# Mutations at the interface of a minibinder and a gingipain propeptide domain-containing protein

A phenylalanine in a loop of the target, a bacterial gingipain propeptide domain-containing protein, lay at the centre of the site examined here. Around it were a second phenylalanine, a methionine and a rim of polar and charged side chains. The starting design was a helical minibinder of 93 residues. All structures and effects on binding described here were computed, and none was measured.

Target sequence, possibly a single domain of the protein: MKKLIMAFAGLILSLGLMQSVDAKTIQVSALEDFNTTNPPAEIHVQMNANTRLDYDLMLFQGFQVTGKVVPQNGGFVFVPVSYVNFQEESLPITKEFPAVYKGRAGLIRQNQPFFLVFPDNGPDTFQYYVPSVSDMD

Starting binder sequence: MSFRLLSKEEIDRMLNRIMKRVIRMMYDIDEREVEEARKELKEAALSVLELRKRGEMSSKEFARQLRAVKALASVLKAMQQEIERRRRRRRRR

Structure prediction before any mutation:
């Protein structure tokens, strides 16, 4: 039973060596109300930080992202399916980048920030170091 | 002789170009390319501010383009900091 925990701990340690503390956990804002324990099949979020999902795919701060929601363990997994870029063009995300909700169960209100944990070494996906820098003076 | 004010379409095209350069540089940061992107981003930002001042850009358009400028600036700043970190390894005392 403890082998999955040890493997998970090793994975976390590898992430810490590759990038900053916040590189895996990304803050987003809900664009509608929803309940994590009975979520809709699809939600929309706005990125509050930059993250790279794939070779030529980066979700920049400010992008609006549509994703499918799969309920799990009192929370959900968010699977991005499309995003709206800075030019207001809707573009598809054809690979799966499942992101796990990190937070308390309950109601998330429109414009409320919450955290998604994107996989660093998930199947057929990869993530690289992206400095997570808020506006610096 | 004087700087050129970019149109809204020119700003969007320039921001899109900068975005694509940033994505490519995530694999291999190039100091010259970071400097060029920062200069282009500054020119785009100045045009955004000027068009807003002239009433030629709605508040919604301004907010959208300003978000793009801020996001790209944050990534370029992080790249510049990484370049400096690599150069200053000698001075560890």
């Amino acid at each position: 039973m403890k082998k999955l925990i040890m493997a998970f701990a090793g994975l976390i340690l590898s992430l810490g060596l590759m990038q900053s503390v916040d590189a895996k956990t990304i803050q987003v804002s809900a664009l509608e109300d929803f309940n994590t324990t009975n979520p809709p099949a699809e939600i929309h979020v706005q990125m509050n930080a930059n993250t790279r999902l794939d070779y030529d795919l980066m979700l920049f701060q400010g992008f609006q992202v549509t994703g499918k929601v799969v309920p799990q363990n009192g929370g959900f997994v968010f699977v991005p399916v499309s995003y709206v870029n800075f030019q207001e063009e809707s573009l598809p995300i054809t690979k799966e980048f499942p992101a796990v909700y990190k937070g308390r169960a309950g109601l998330i209100r429109q414009n409320q920030p919450f955290f998604l944990v994107f996989p660093d070494n998930g199947p057929d996906t990869f993530q690289y170091y992206v400095p997570s820098v808020s506006d610096m003076d | 002789m004087s700087f050129r004010l970019l149109s809204k379409e020119e700003i969007d095209r320039m921001l899109n170009r900068i975005m694509k350069r940033v994505i490519r540089m995530m694999y291999d940061i190039d100091e010259r390319e970071v400097e060029e992107a920062r200069k282009e981003l500054k020119e785009a930002a100045l045009s955004v501010l000027e068009l807003r001042k002239r009433g030629e850009m709605s508040s919604k358009e301004f907010a959208r383009q300003l978000r793009a400028v801020k996001a790209l600036a944050s990534v370029l700043k992080a790249m510049q900091q990484e370049i400096e970190r690599r150069r200053r390894r000698r001075r560890r005392r």

In the starting model, binder residues M19, V22 and I23 of helix 1 and A71, L72 and V75 of helix 3 enclosed the target's F60. The target's F86 met binder M19, R64, A68 and A71, while the loop after helix 1 reached the target's R52 and Y55. Each mutant was built on, and compared with, the best design up to that point, called the baseline.

## V75E

The predicted effect of V75E was positive. In helix 3, the valine had rested against the target's N50, M58 and F60. The glutamate kept the M58 contact and added a hydrogen bond to N50 and a salt bridge with R52, so a carboxylate seemed to suit this polar edge of the hydrophobic patch. As the pose shifted, the backbone of binder A71 replaced S74 as a hydrogen-bond partner of N50. This mutant became the baseline.

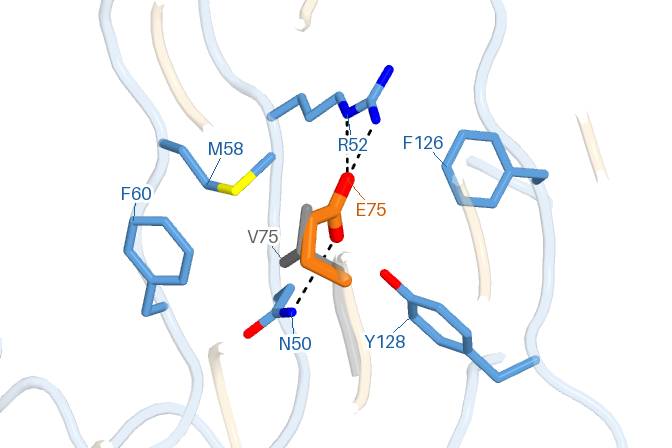
V75E near target N50, R52, M58 and F60, with the old binder overlaid on the new pose; the old side chain is gray, the new one orange and target residues blue. Throughout, dashed lines are the polar contacts of just the one model drawn; the discussion ignores those that don't recur across predictions.

## A78S

A78S left the likelihood of binding about the same, by the model. This helix 3 alanine had only grazed the target's Y128, and the serine found no lasting partner. The binder moved and its E75 lost the salt bridge with target R52, at no evident cost. The baseline was retained.

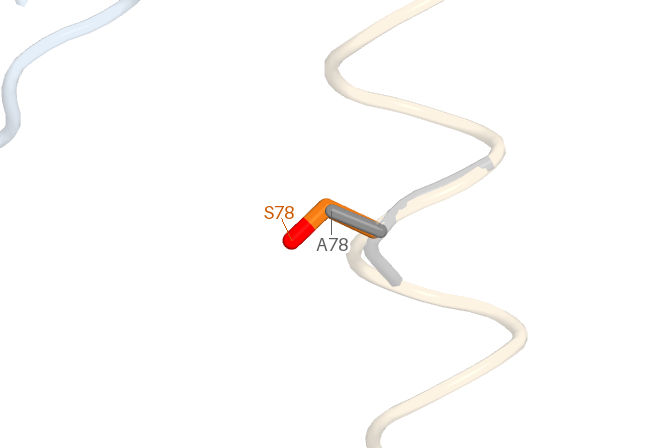
A78S, with the old binder overlaid on the new pose and no target residue near enough to draw.

## L66V + K77R

L66V + K77R made the binder less likely to bind, by the model, and was discarded. Neither helix 3 residue had been in steady contact with the target. V66 remained clear of it, whereas R77, in a shifted pose, lay against target G16 and hydrogen-bonded to its backbone. That added contact did not explain the decline, which could not be assigned to either mutation.

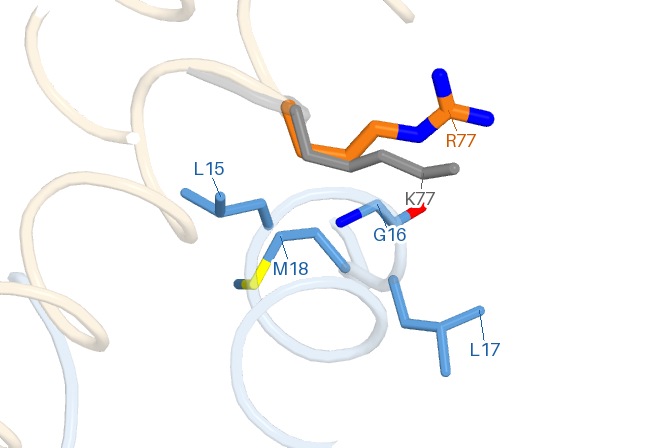
K77R near target L15, G16, L17 and M18, with the old binder overlaid on the new pose.

## A71H

For A71H, the predicted effect was strongly negative. The helix 3 alanine had fitted against the target's F60, Q61 and F86, with its backbone hydrogen-bonded to N50. With histidine, the model could not place the binder reliably. An imidazole ring probably needed more room than this close approach allowed, and alanine was kept.

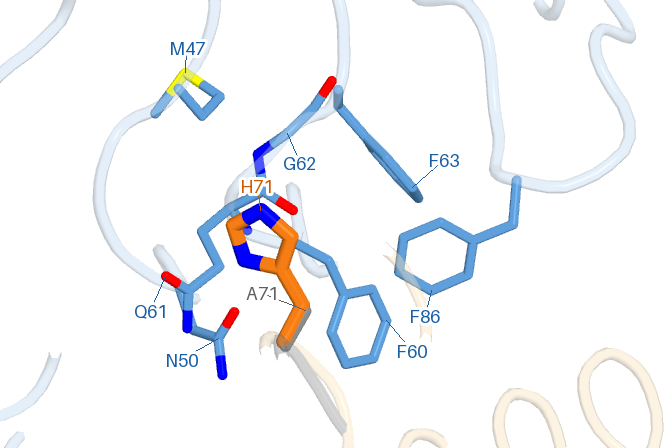
A71H among target N50, F60, Q61 and F86, with the mutant overlaid on the baseline pose.

## R64Y

The R64Y mutant was far less likely to bind, by the model. From helix 3, the arginine had hydrogen-bonded to the backbone of target F86 and lain along E88, forming a salt bridge with it. No dependable complex was obtained with tyrosine, which lacks the charge and flexibility that presumably let arginine serve both partners. Arginine stayed.

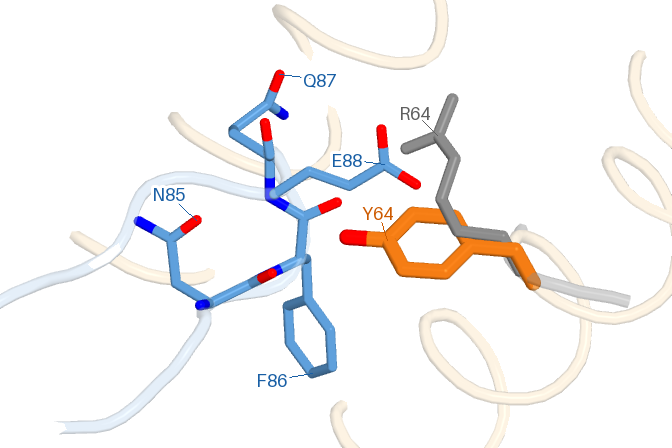
R64Y beside target N85, F86, Q87 and E88, with the mutant overlaid on the baseline pose.

## V22I + A45G

Together, V22I + A45G had a positive predicted effect, and both were carried forward. In helix 1, isoleucine leaned on the target's F60 as valine had, and its extra carbon may have improved the fit. Position 45, in helix 2, had no regular contact with the target as either alanine or glycine. Since neither mutation was tested alone, the gain belonged to the pair.

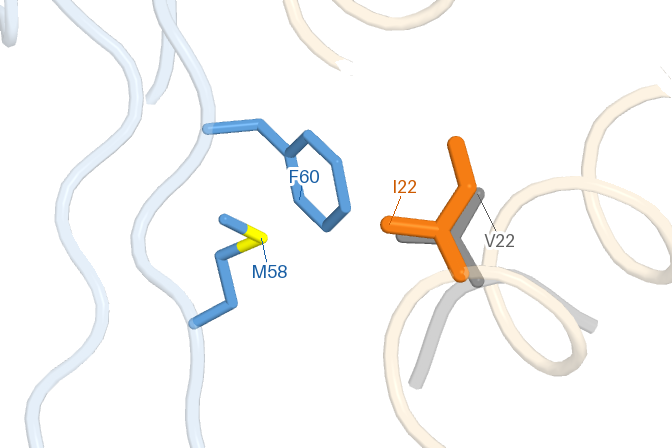
V22I beside target M58 and F60.

## R86Y

With R86Y, predicted binding was essentially unchanged. The binder's arginine, far along helix 3, had merely brushed target D124, and the tyrosine made no persistent contact in the shifted pose. The charge there appeared to contribute little, and the mutation was not adopted.

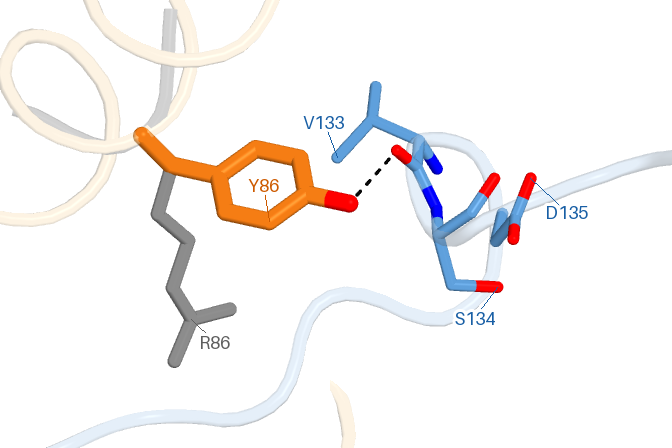
R86Y near target V133, S134 and D135, with the old binder overlaid on the new pose.

## R64L + A71E

R64L + A71E had a large negative predicted effect and was rejected. No trustworthy pose emerged. Leucine could not reproduce the hydrogen bond from binder R64 to the backbone of target F86, and glutamate put bulk and charge where binder A71 had met the target's F60, Q61 and F86. Either change might have been enough.

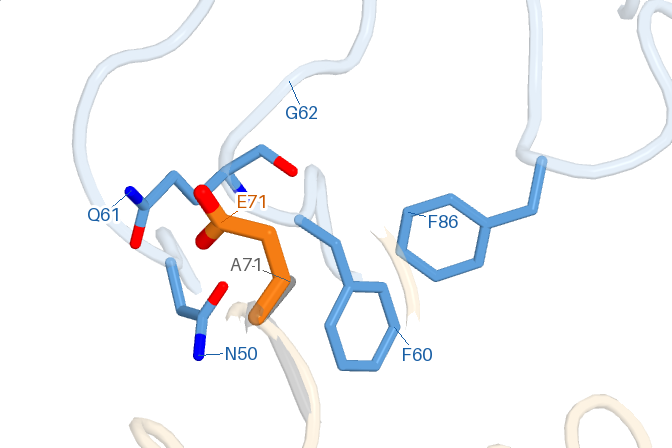
A71E among target N50, F60, Q61, G62 and F86, with the mutant overlaid on the baseline pose.

## R86H

The predicted effect of R86H was neutral, so the baseline stood. Histidine gave up the arginine's marginal contact with target D124 and formed no stable replacement. The pose changed, and the salt bridge between binder E75 and target R52 again disappeared without a clear penalty.

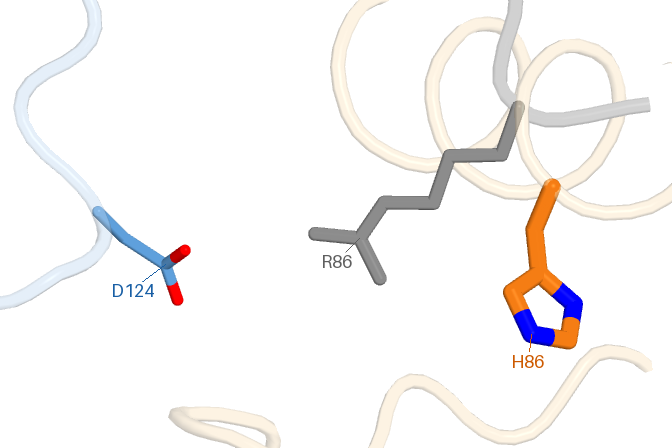
R86H near target D124.

## E75A

By the model, E75A made binding less likely. In the baseline, the glutamate had hydrogen-bonded to the target's N50 and Y128, paired with R52 and rested on M58. Alanine scarcely reached N50 and F60, and the binder shifted. As other mutants had lost the salt bridge harmlessly, the hydrogen bonding and packing were the likelier sources of glutamate's advantage. E75 was retained.

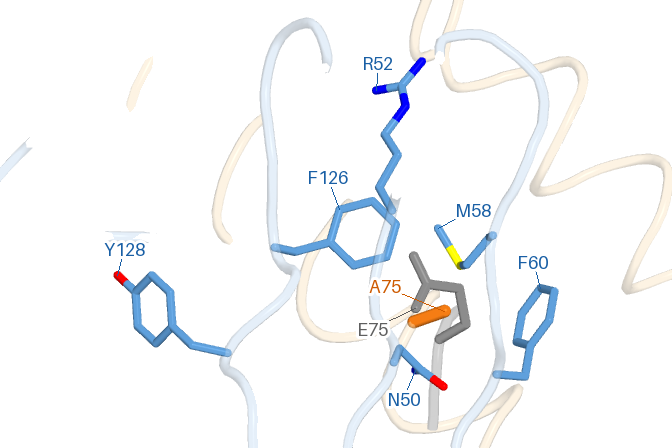
E75A among target N50, R52, M58, F60, F126 and Y128.

## M26G

Introducing M26G had a positive predicted effect. In the loop after helix 1, methionine had lain against the target's R52 and M58, with a backbone hydrogen bond to R52. Glycine hardly touched R52, but the binder settled differently: its I22 backbone bonded to R52, its Y27 packed against that arginine, and its I23 reached M58. The salt bridge from binder E75 was lost. Removing the side chain, or freeing the backbone, apparently let neighbouring residues fit better. The mutant became the baseline.

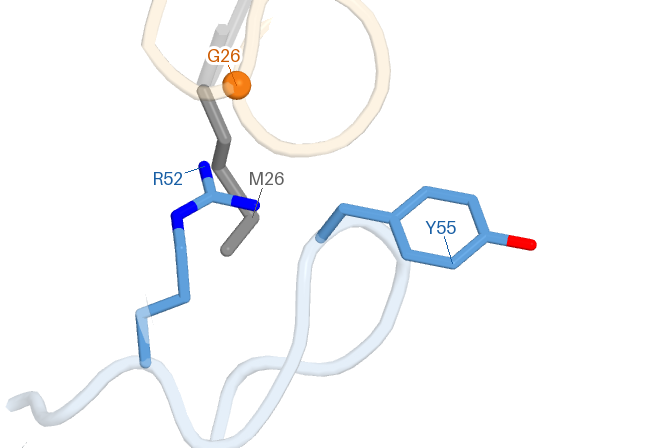
M26G near target R52 and Y55, with the old binder overlaid on the new pose.

## M19E

M19E was about as likely to bind as the baseline, by the model, and was not kept. The glutamate in helix 1 lay against the target's F60 and F86 as methionine had, perhaps because both side chains are unbranched near the backbone and similar in length. In the altered pose, binder R67 met target G62, while binder I23 left F60.

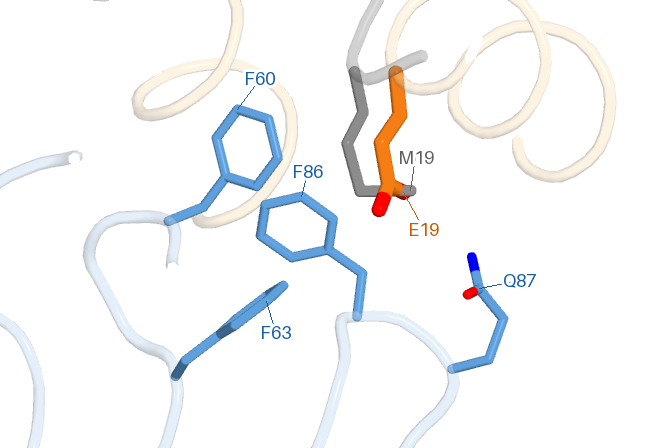
M19E beside target F60, F63, F86 and Q87.

## A78S with G26 in place

Tested on the newer baseline, A78S again had no appreciable predicted effect. The pose moved, but neither alanine nor serine engaged the target consistently, which suggested that the position lay outside the working interface. Alanine remained.

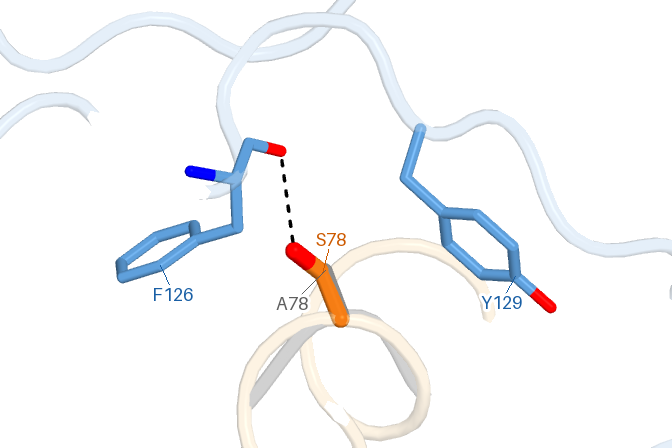
A78S near target F126 and Y129, with the old binder overlaid on the new pose.

## N16K

N16K made little difference to predicted binding. The lysine in helix 1 preserved the asparagine's packing on target Q87 and, with a shift in pose, added a salt bridge to target E89. Ion pairs at an interface edge compete with water, which may explain why this one brought no net gain. The baseline did not change.

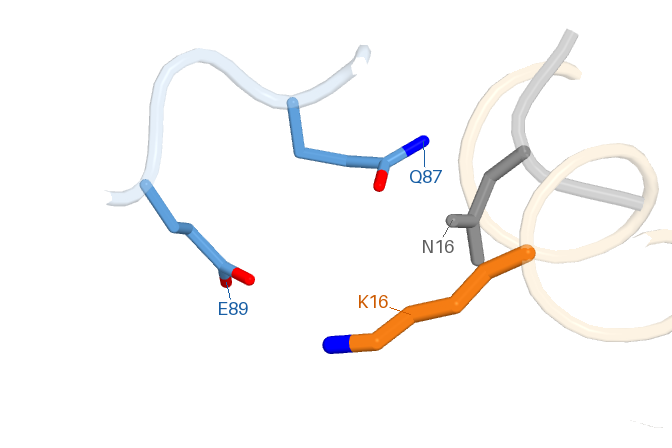
N16K beside target Q87 and E89.

## M19W

The model rated M19W much less likely to bind. Tryptophan retained methionine's contacts with the target's F60 and F86 and also reached N85, but the binder was displaced and its Y27 lost target G122. Given that glutamate had been tolerated here, the bulk of the rigid indole seemed the problem. Methionine was kept.

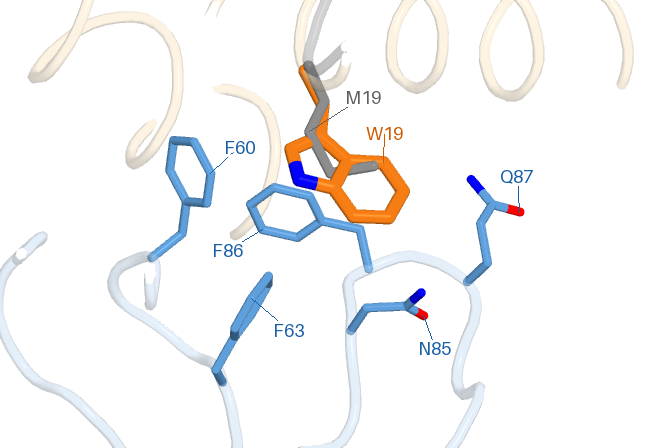
M19W among target F60, F63, N85, F86 and Q87, with the old binder overlaid on the new pose.

## A68I + R89W

A strongly negative predicted effect followed A68I + R89W, and the pair was dropped. In helix 3, isoleucine still touched target F86, while binder position 89 had no steady partner before or after. The binder shifted, bringing its I29 and E75 onto target F126 and taking its R64 off E88. The branched isoleucine may have wedged the helix outward, although a contribution from the tryptophan could not be excluded.

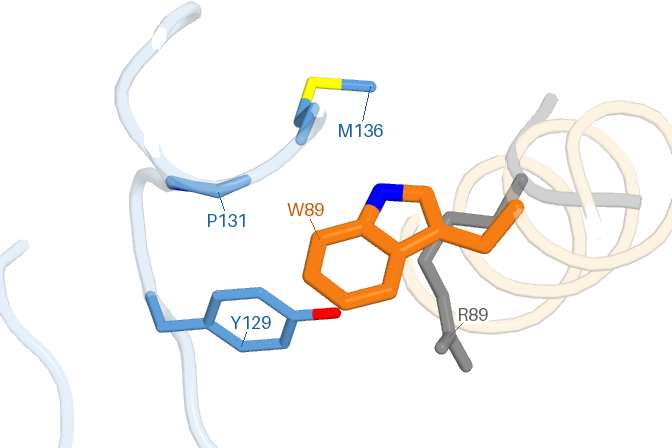
R89W near target Y129, P131 and M136, with the old binder overlaid on the new pose.

## R64P + L72F

Combining R64P + L72F left the binder far less likely to bind, by the model. Proline, which tends to distort helices, lost arginine's backbone hydrogen bond to target F86 and made only glancing contact with F86 and E88. Phenylalanine kept leucine's partners, target F60 and F86. As the pose moved, binder I22 gained contact with F60, but I23 left target M58 and Y27 left target R52 and G122. The two mutations could not be separated, and neither was retained.

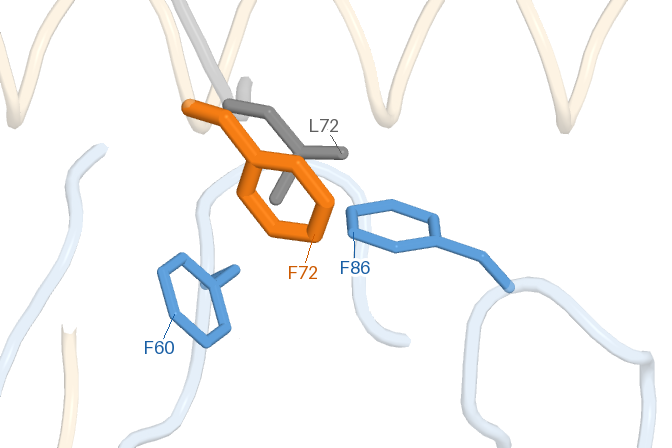
L72F beside target F60 and F86.

## I22Q + Y27W

For I22Q + Y27W, the predicted effect was sharply negative, and the baseline held. The backbone of binder I22 had bonded to target R52, and binder Y27 had nestled against the target's R52, G122 and P123. The mutant could not be positioned with confidence. A polar side chain near the hydrophobic patch, a larger ring in the loop, or both may have disrupted this arrangement.

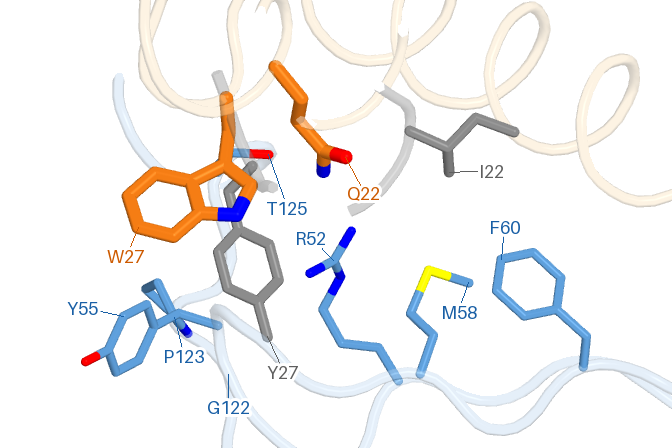
Y27W and I22Q near target R52, M58, F60, G122 and P123, with the mutant overlaid on the baseline pose.

## R64Y + E75I

R64Y + E75I greatly lowered the modelled likelihood of binding and was set aside. No reliable pose was found. The mutations removed the side chains that had hydrogen-bonded to the target's F86 backbone and to N50, on opposite flanks of the site. Because R64Y alone had been similarly damaging, the result said little about isoleucine at position 75.

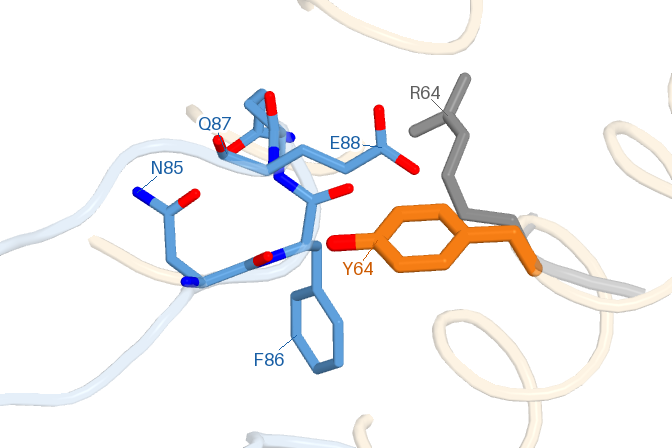
R64Y beside target N85, F86, Q87 and E88, with the mutant overlaid on the baseline pose.

## The final design

The best design overall carried V22I + M26G + A45G + V75E. By the model, it was far more likely to bind than the starting design, and its interface was predicted with confidence.

Final binder sequence: MSFRLLSKEEIDRMLNRIMKRIIRMGYDIDEREVEEARKELKEAGLSVLELRKRGEMSSKEFARQLRAVKALASELKAMQQEIERRRRRRRRR

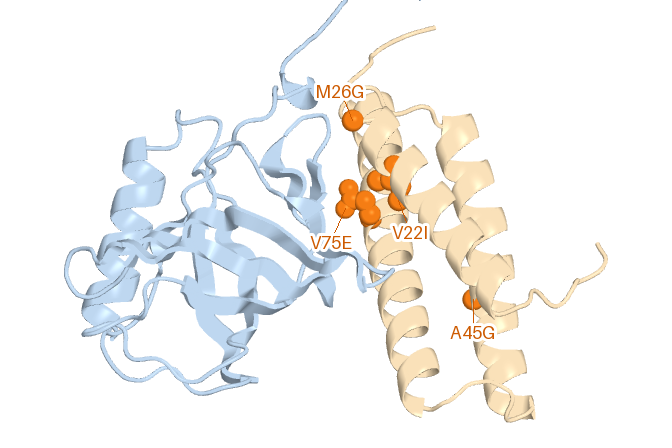
The whole final complex, with the target pale blue, the binder pale orange and side chains that differ from the start shown as orange spheres.

## What the predictions favored at this site

The predictions favored a close, largely aliphatic cover for the target's F60 and F86, supplied by binder M19, I23, A68, A71 and L72. Position 71 was best left as alanine, and position 19 accepted methionine or glutamate but not tryptophan. Larger residues at 68 and 72 also fared badly, though only in double mutants.

On the flanks, the model preferred arginine at binder position 64, bonded to the backbone of target F86 and lying along E88, and glutamate at 75, bonded to target N50 and packed on M58. Glycine at binder position 26 was favored over methionine, apparently because it let the I22 backbone and the Y27 ring engage target R52.

Changes at binder positions 16, 78 and 86 offered no predicted gain, and extra contacts were not enough in themselves. The changes to avoid, by the model, were those that crowded the two target phenylalanines, replaced binder R64, cut E75 down to alanine or altered I22 and Y27 together.